# Fitting a nanobody to steroid delta-isomerase

This site on a Burkholderiaceae steroid delta-isomerase posed a problem of mixed chemistry. Its helices, strands and loops placed hydrophobic side chains beside a histidine and an aspartate, and a binder had to cover the oily groups without paying too much to strip water from the polar ones.

Target sequence: MPQGPDSAAMKATLLAYVERFNAGDAEGVAALYADDATVEDPVGTQPIVGKPAILAFYQHATALGARLEVVAPPRGSHGNAAALTFAVHARLEGRPARIDVTDIMTFGDDGKIRSMRAHWGPDDVHFV

Starting nanobody: QLQLVESGGGLVQAGGSLRLSCTASGSAFLMGWFRQGPGKEREFVAYIDVSDGSTYYADSVKGRFTISRDNAKNTLYLQMNSLKSEDTAVYYCAALRFSPFLPSMVWGKGTRVTVSS

Predicted complex (target, then binder):
Amino acid sequence: MPQGPDSAAMKATLLAYVERFNAGDAEGVAALYADDATVEDPVGTQPIVGKPAILAFYQHATALGARLEVVAPPRGSHGNAAALTFAVHARLEGRPARIDVTDIMTFGDDGKIRSMRAHWGPDDVHFV
Amino acid sequence: QLQLVESGGGLVQAGGSLRLSCTASGSAFLMGWFRQGPGKEREFVAYIDVSDGSTYYADSVKGRFTISRDNAKNTLYLQMNSLKSEDTAVYYCAALRFSPFLPSMVWGKGTRVTVSS
Repeated sequence: MPQGPDSAAMKATLLAYVERFNAGDAEGVAALYADDATVEDPVGTQPIVGKPAILAFYQHATALGARLEVVAPPRGSHGNAAALTFAVHARLEGRPARIDVTDIMTFGDDGKIRSMRAHWGPDDVHFV
Repeated sequence: QLQLVESGGGLVQAGGSLRLSCTASGSAFLMGWFRQGPGKEREFVAYIDVSDGSTYYADSVKGRFTISRDNAKNTLYLQMNSLKSEDTAVYYCAALRFSPFLPSMVWGKGTRVTVSS
């Protein structure tokens, strides 16, 4: 198994992710990622690859006014992966919506996110 | 649907030059080139930000490759100079778009570049 940062450090990165996203700090979110990282959001789509694309994704998401609400404490592991379960509050096609999501992130030895896979399906989208 | 069509691949001698083109059928936020050499994983080559023209390169190609874009023709280019045998690969055009919240990386079918010694 690859070694990553300890479990507490991974959890801290997950919480920093939420904090920076909600502050509209797309550059700060992207800085948590490795240069060659991937984001698959949702799982089942073609992943985006590399920090320039990841920055563009978070610039787009924060510009649309999406907000993240942590609904369970982050979970670490005995390896290089950690999980964050949260709700996304956004507008979809002009309608307020909540998407129930779990992100699974893997981390490199440098503490950077190597991959993020966002788990949510069509049945996890709730219009308010 | 955004579609990407690459062209310009071929056989070229080491030290030579080649220009790849990629015509896009729609708009994107970021466009770029990746490559996959024999027995290797697909690797990043270059990106260009469609809005401000900022460019990003893999270390292995800096100073030798130039990415550019013709907005009027919606065409992406990769100028490859000082080619080495290690540059032999299938080169893929890639684009990032949103629909409208879902990020999507769209890939072309690729164009083969062979650098002979």

All structures and effects here were computed by a predictive model, not measured. Residues are numbered sequentially along each chain, not by an antibody scheme. Each variant was made by mutating the incumbent, the best nanobody up to that point.

## Variant 1: F98L and F101K

Two phenylalanines in CDR3, the nanobody's third binding loop, became leucine and lysine. Their contacts were unknown because the starting design could not be placed reliably on the target. The pair was predicted to be harmful and was dropped. Placement stayed uncertain, leaving no structural explanation.

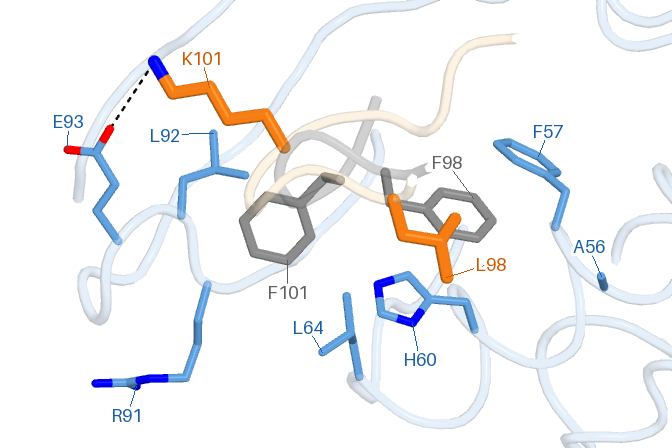
F98L and F101K near target Phe57, His60 and Leu92, with old side chains gray, new ones orange and target residues blue. Dashes in these pictures mark polar contacts in a single prediction; the discussion ignores those that don't recur across predictions.

## Variant 2: P103F

Binder Pro103, also in CDR3 and without assignable contacts, became phenylalanine. This mutation was predicted to be harmful, so the start remained the incumbent. The complex was again too uncertain to show why.

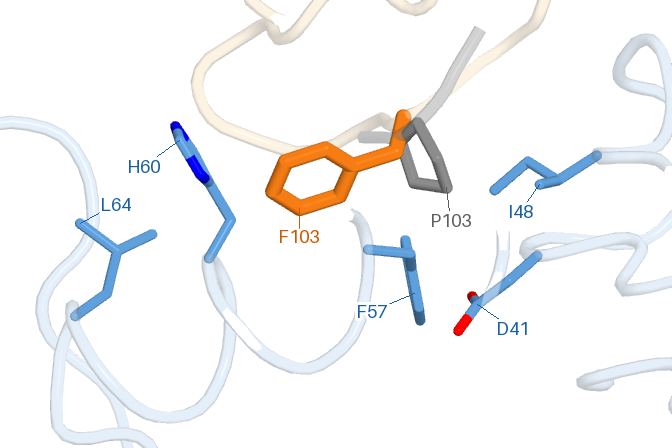
P103F beside target Asp41, Ile48 and Phe57.

## Variant 3: P100G

Glycine replaced binder Pro100, whose partners were likewise unknown. The change was predicted to be strongly helpful, and this variant became the incumbent. The nanobody now took a well-defined position, with the Gly100 backbone hydrogen-bonded to target His60. Proline restricts backbone angles and lacks an amide hydrogen, so its removal probably let the loop adopt a shape that suited the site.

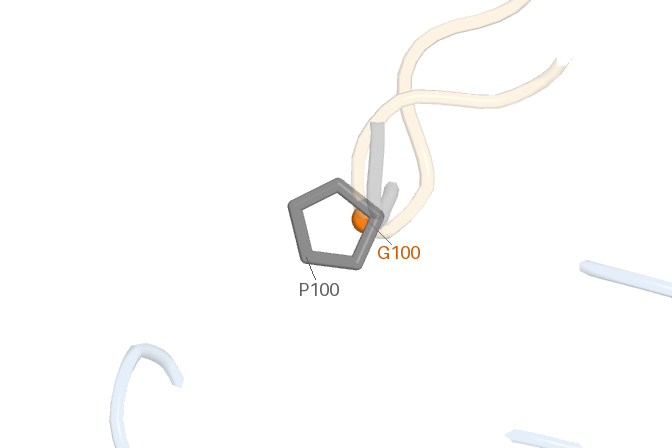
P100G, with no target residue near enough to be drawn.

## Variant 4: P103K

Binder Pro103, now resting against target Asp41, Ile48 and Phe57, became lysine. The substitution was predicted to be very harmful and was discarded. The model could no longer settle on a placement. Despite the nearby aspartate, a long charged chain may have fitted poorly into this largely hydrophobic spot.

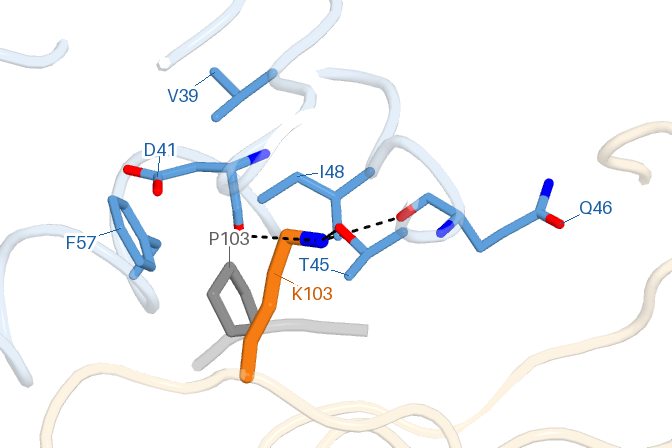
P103K among target Asp41, Ile48 and Phe57.

## Variant 5: G100Y and F101T

These mutations replaced binder Gly100, hydrogen-bonded to target His60, and binder Phe101, which lay against target Leu92 and Ile99. Together they were predicted to be harmful, and the incumbent stood. Tyr100 kept the backbone bond and reached target Glu93 and Gly94, but Thr101 only grazed its neighbors. Lost hydrophobic packing was a plausible cause, although neither mutation was tested alone.

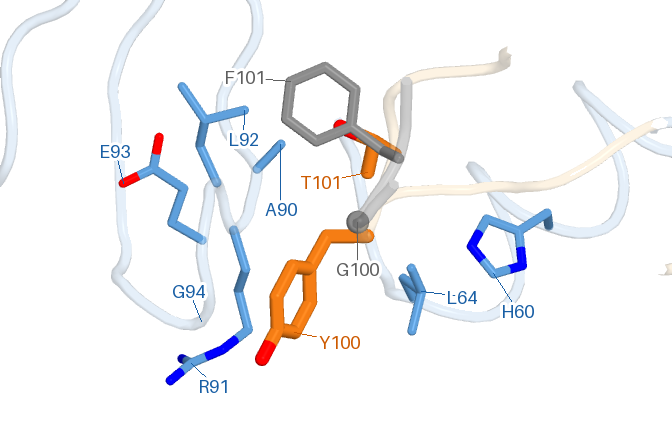
G100Y and F101T near target His60, Leu92 and Glu93.

## Variant 6: F98Q and F101L

Binder Phe98, against target Phe57 and His60, became glutamine, while binder Phe101, against target Leu92 and Ile99, became leucine. The combination was predicted to be helpful, and both mutations were carried forward.

Gln98 only brushed target His60, and Leu101 met target Leu92 and Trp120. Binder Leu96 gained target Ala56, and binder Leu102 traded target Trp120 for Asp41 and Phe57. The Gly100 hydrogen bond disappeared, as did the contact of binder Pro103 with target Asp41. The benefit may have come from repacking across the loop and could not be credited to either mutation.

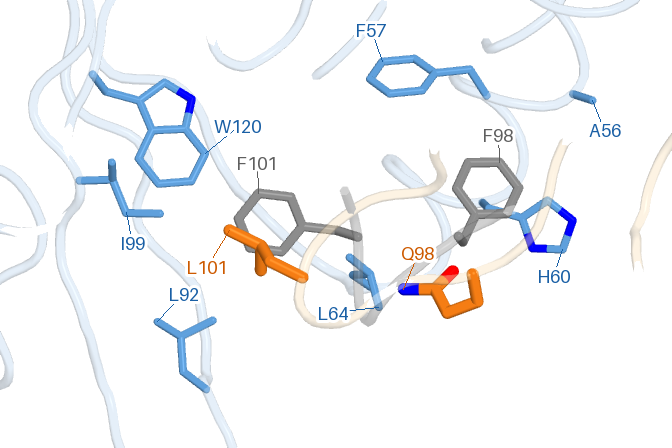
F98Q and F101L with target His60, Leu92 and Trp120.

## Variant 7: F29Y

Phe29, in the binder's first loop, CDR1, leaned on target His60 before becoming tyrosine. The added hydroxyl was predicted to be very harmful and was not kept. No reliable arrangement of the complex remained. A polar tip may have been hard to accommodate while this ring sat close to the target.

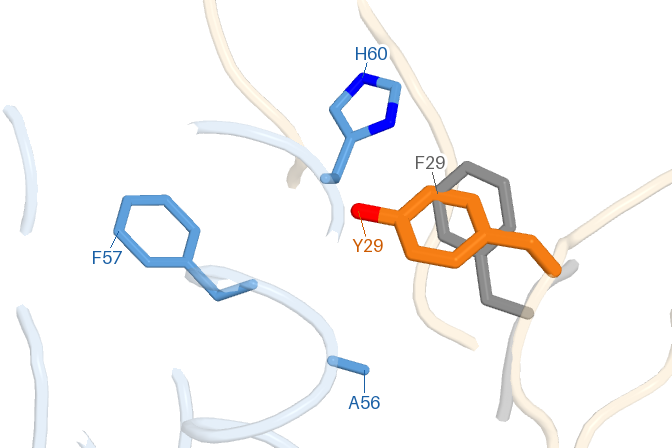
F29Y near target Ala56, Phe57 and His60.

## Variant 8: Y56I

Isoleucine replaced binder Tyr56, which flanked CDR2 and touched target Pro52. This was predicted to be harmful, so tyrosine stayed. Ile56 still touched the proline, and binder Met105 gained target Val49, so the contacts did not explain the result. Aromatic faces often stack well on proline rings, which might have favored tyrosine.

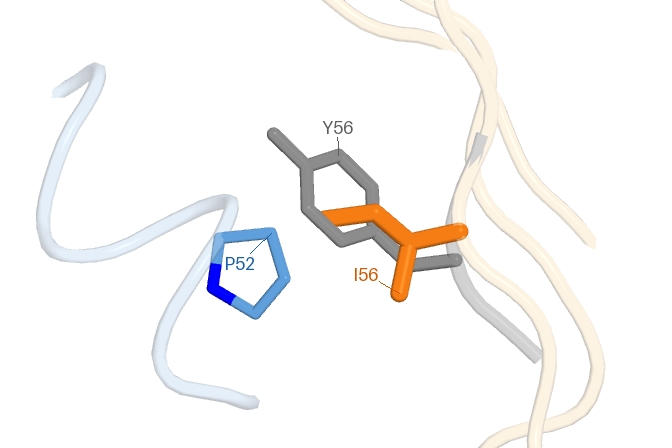
Y56I next to target Pro52.

## Variant 9: P103M and M105W

Larger residues replaced binder Pro103, then against target Phe57 and His60, and binder Met105, against target Ile48. The pair was predicted to be strongly harmful and was rejected. The nanobody's position became uncertain. Phenylalanine and lysine had also fared poorly in place of Pro103, suggesting that its compact, rigid ring mattered, although the tryptophan could have contributed here.

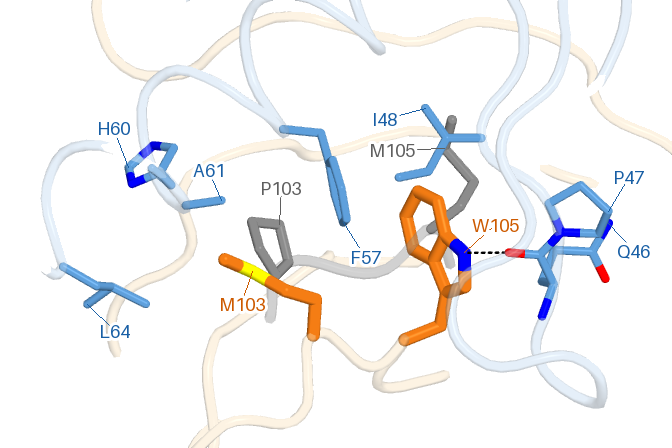
P103M and M105W near target Ile48, Phe57 and His60.

## Variant 10: L101F and L102M

Binder Leu101, touching target Leu92 and Trp120, reverted to phenylalanine, and binder Leu102, touching target Asp41 and Phe57, became methionine. These changes were predicted to be harmful, leaving the incumbent in place. Phe101 met target Leu92 and Ile99, Met102 kept only target Phe57, and binder Leu30 lost target Pro52. The pair may have shifted how the nanobody sat.

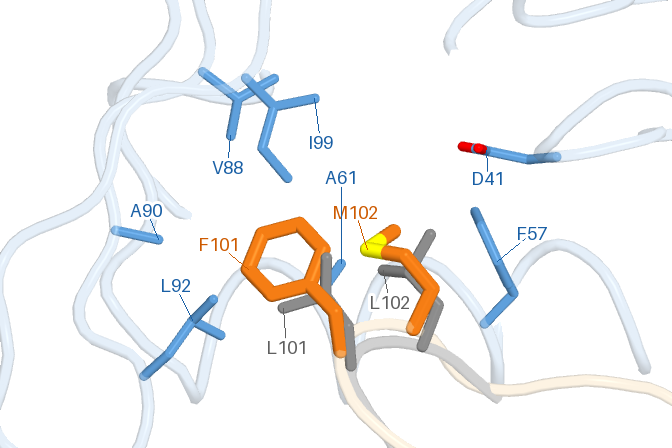
L101F and L102M with target Phe57, Leu92 and Ile99.

## Variant 11: Q98F

Binder Gln98, in only faint contact with target His60, returned to phenylalanine. The reversion was predicted to be harmful, and the incumbent held. The ring covered target Phe57 and His60, the Gly100 hydrogen bond returned, and binder Leu101 gained target Ala61 and Leu64. However, binder Leu96, Leu101 and Leu102 lost target Ala56, Trp120 and Asp41, respectively. Those losses apparently outweighed the gains.

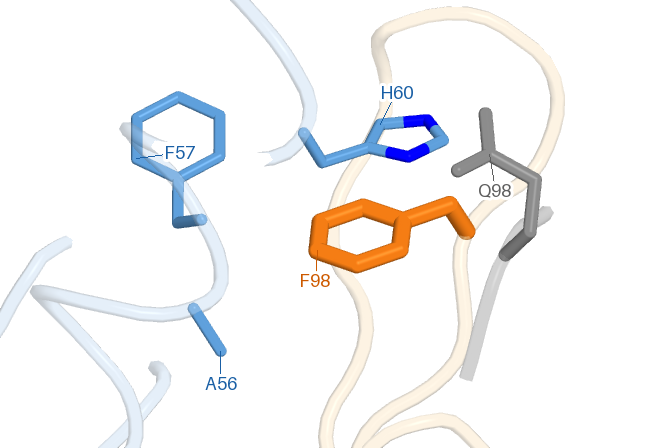
Q98F beside target Ala56, Phe57 and His60.

## Variant 12: Q98F and L102M

Phenylalanine again replaced binder Gln98 near target His60, while methionine replaced binder Leu102 at target Asp41 and Phe57. This pairing was predicted to be helpful and became the incumbent.

Phe98, Gly100 and Leu101 made the same gains as in variant 11, and Met102 reached target Pro42 and Trp120. Binder Phe29, Leu96 and Leu101 eased away from target His60, Ala56 and Trp120, respectively. Only L102M separated this variant from the previous one, so methionine made the difference in this background. Its flexible chain plausibly covered the tryptophan that Leu101 had left, a contact it had not made alongside Gln98 and Phe101 in variant 10.

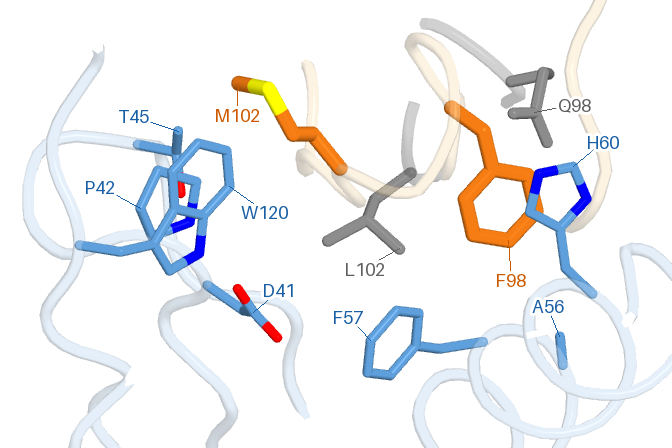
Q98F and L102M near target Pro42, Phe57, His60 and Trp120.

## Variant 13: L96I

Binder Leu96, early in CDR3 and against target Ile48 and Ala53, became isoleucine. The swap was predicted to be harmful and was set aside. Both contacts survived and others appeared elsewhere, but binder Leu101 lost target Leu64. Branching nearer the backbone may have nudged the loop, though the contacts gave no clear answer.

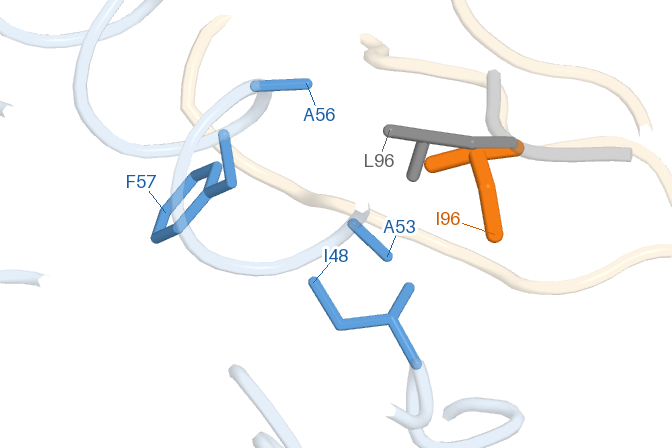
L96I beside target Ile48 and Ala53.

## Variant 14: F98H and S104Q

Histidine replaced binder Phe98 at target Phe57 and His60, and glutamine replaced binder Ser104, which skimmed target Gln46 and Ile48. The two were predicted to be very harmful, and neither was retained. His98 hydrogen-bonded to target His60 but left Phe57, while Gln104 met target Thr45. Among other shifts, the Gly100 hydrogen bond vanished, and binder Leu30 and Leu101 lost target Pro52 and Ala61, respectively. The new contacts probably could not repay these losses.

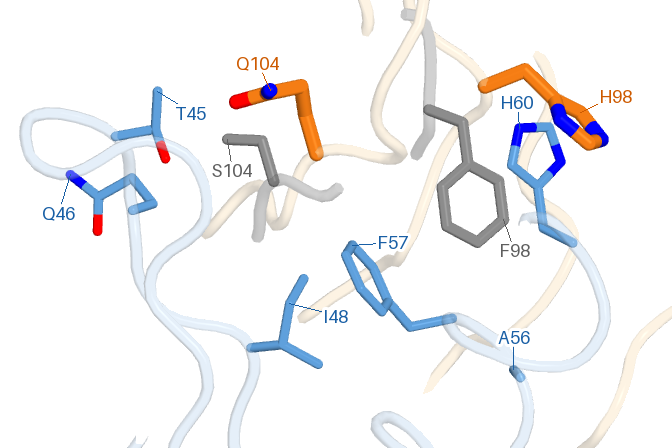
F98H and S104Q with target Thr45, Phe57 and His60.

## Variant 15: L96V and F98Y

Binder Leu96, on target Ile48 and Ala53, shrank to valine, while binder Phe98, on target Phe57 and His60, became tyrosine. The pair was predicted to be harmful, so the incumbent remained. Tyr98 kept the ring's contacts and hydrogen-bonded to the backbone of target Ala56 and Phe57, but Val96 lost target Ala53. Either the shorter reach or the cost of burying a hydroxyl could have been responsible.

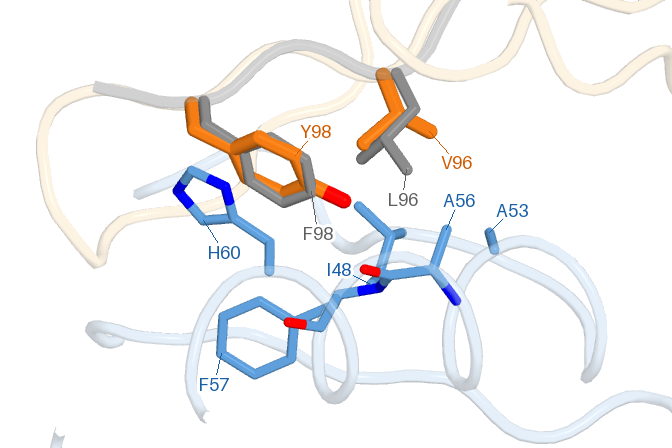
L96V and F98Y near target Ala53, Ala56 and Phe57.

## Variant 16: L30F

Binder Leu30 in CDR1, nestled against target Pro52 and Ala53, became phenylalanine. The enlargement was predicted to be strongly harmful and was dropped. Phe30 kept both partners and added target Ala56, so lost contacts were no explanation. The rigid ring may have crowded the target helix.

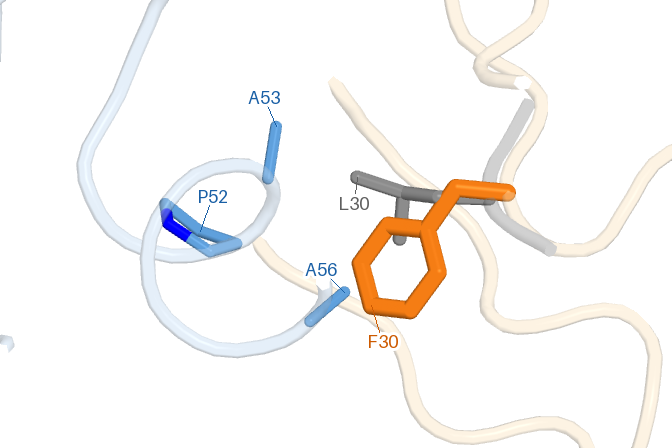
L30F beside target Pro52, Ala53 and Ala56.

## Variant 17: F29Y and L101F

Binder Phe29, now only grazing target His60, became tyrosine, and binder Leu101, among target Ala61, Leu64, Ala66 and Leu92, became phenylalanine. The pair was predicted to be harmless but brought no clear gain, so the incumbent stayed. Tyr29 remained peripheral, and Phe101 contacted target Leu92, Ile99 and Trp120. A looser approach to the histidine may have left room for the hydroxyl, unlike in variant 7, while Phe101 exchanged one hydrophobic patch for another.

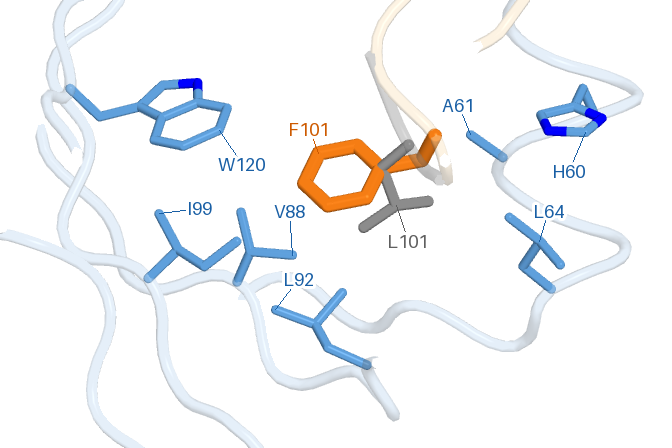
L101F near target Leu92, Ile99 and Trp120.

## What this target wants from a binder

Variant 12 was the best overall, with a confidently modelled interface and a large predicted improvement over the start. Its net mutations were P100G, F101L and L102M.

Final nanobody: QLQLVESGGGLVQAGGSLRLSCTASGSAFLMGWFRQGPGKEREFVAYIDVSDGSTYYADSVKGRFTISRDNAKNTLYLQMNSLKSEDTAVYYCAALRFSGLMPSMVWGKGTRVTVSS

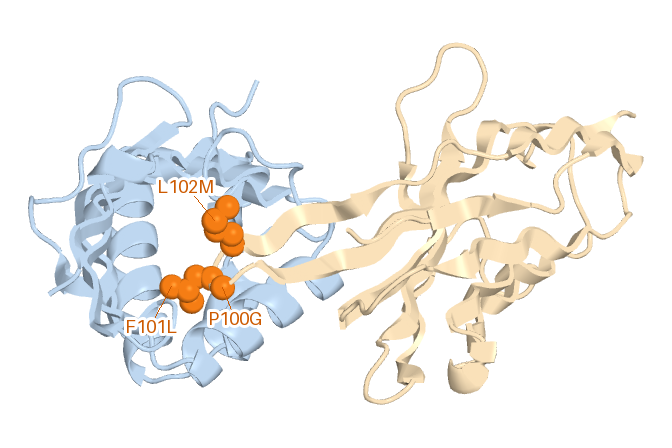
The final complex, with the target pale blue, the binder pale orange and side chains that differ from the start as orange spheres.

The predictions favored a mostly hydrophobic CDR3 with flexibility at Gly100, whose backbone bonded to target His60, and a compact proline at 103 against target Asp41, Ile48 and Phe57. Three binder residues were best chosen together: aromatic Phe98 on target Phe57 and His60, aliphatic Leu101 near target Leu64 and Leu92, and pliable Met102 on target Pro42 and Trp120.

Around that core, binder Leu30, Tyr47, Tyr56 and Leu96 covered the patch at target Pro52 and Ala53, and binder Phe34 met target Val49. Binder Tyr47 and Met105 added hydrogen bonds to the target backbone at Val49 and Gln46, respectively.

In the binder, the predictions disfavored proline at 100, bulky or charged replacements for Pro103, phenylalanine at 30, and isoleucine at 56 or 96. Extra contacts or hydrogen bonds did not by themselves signal improvement, so each side chain was best judged together with its neighbors.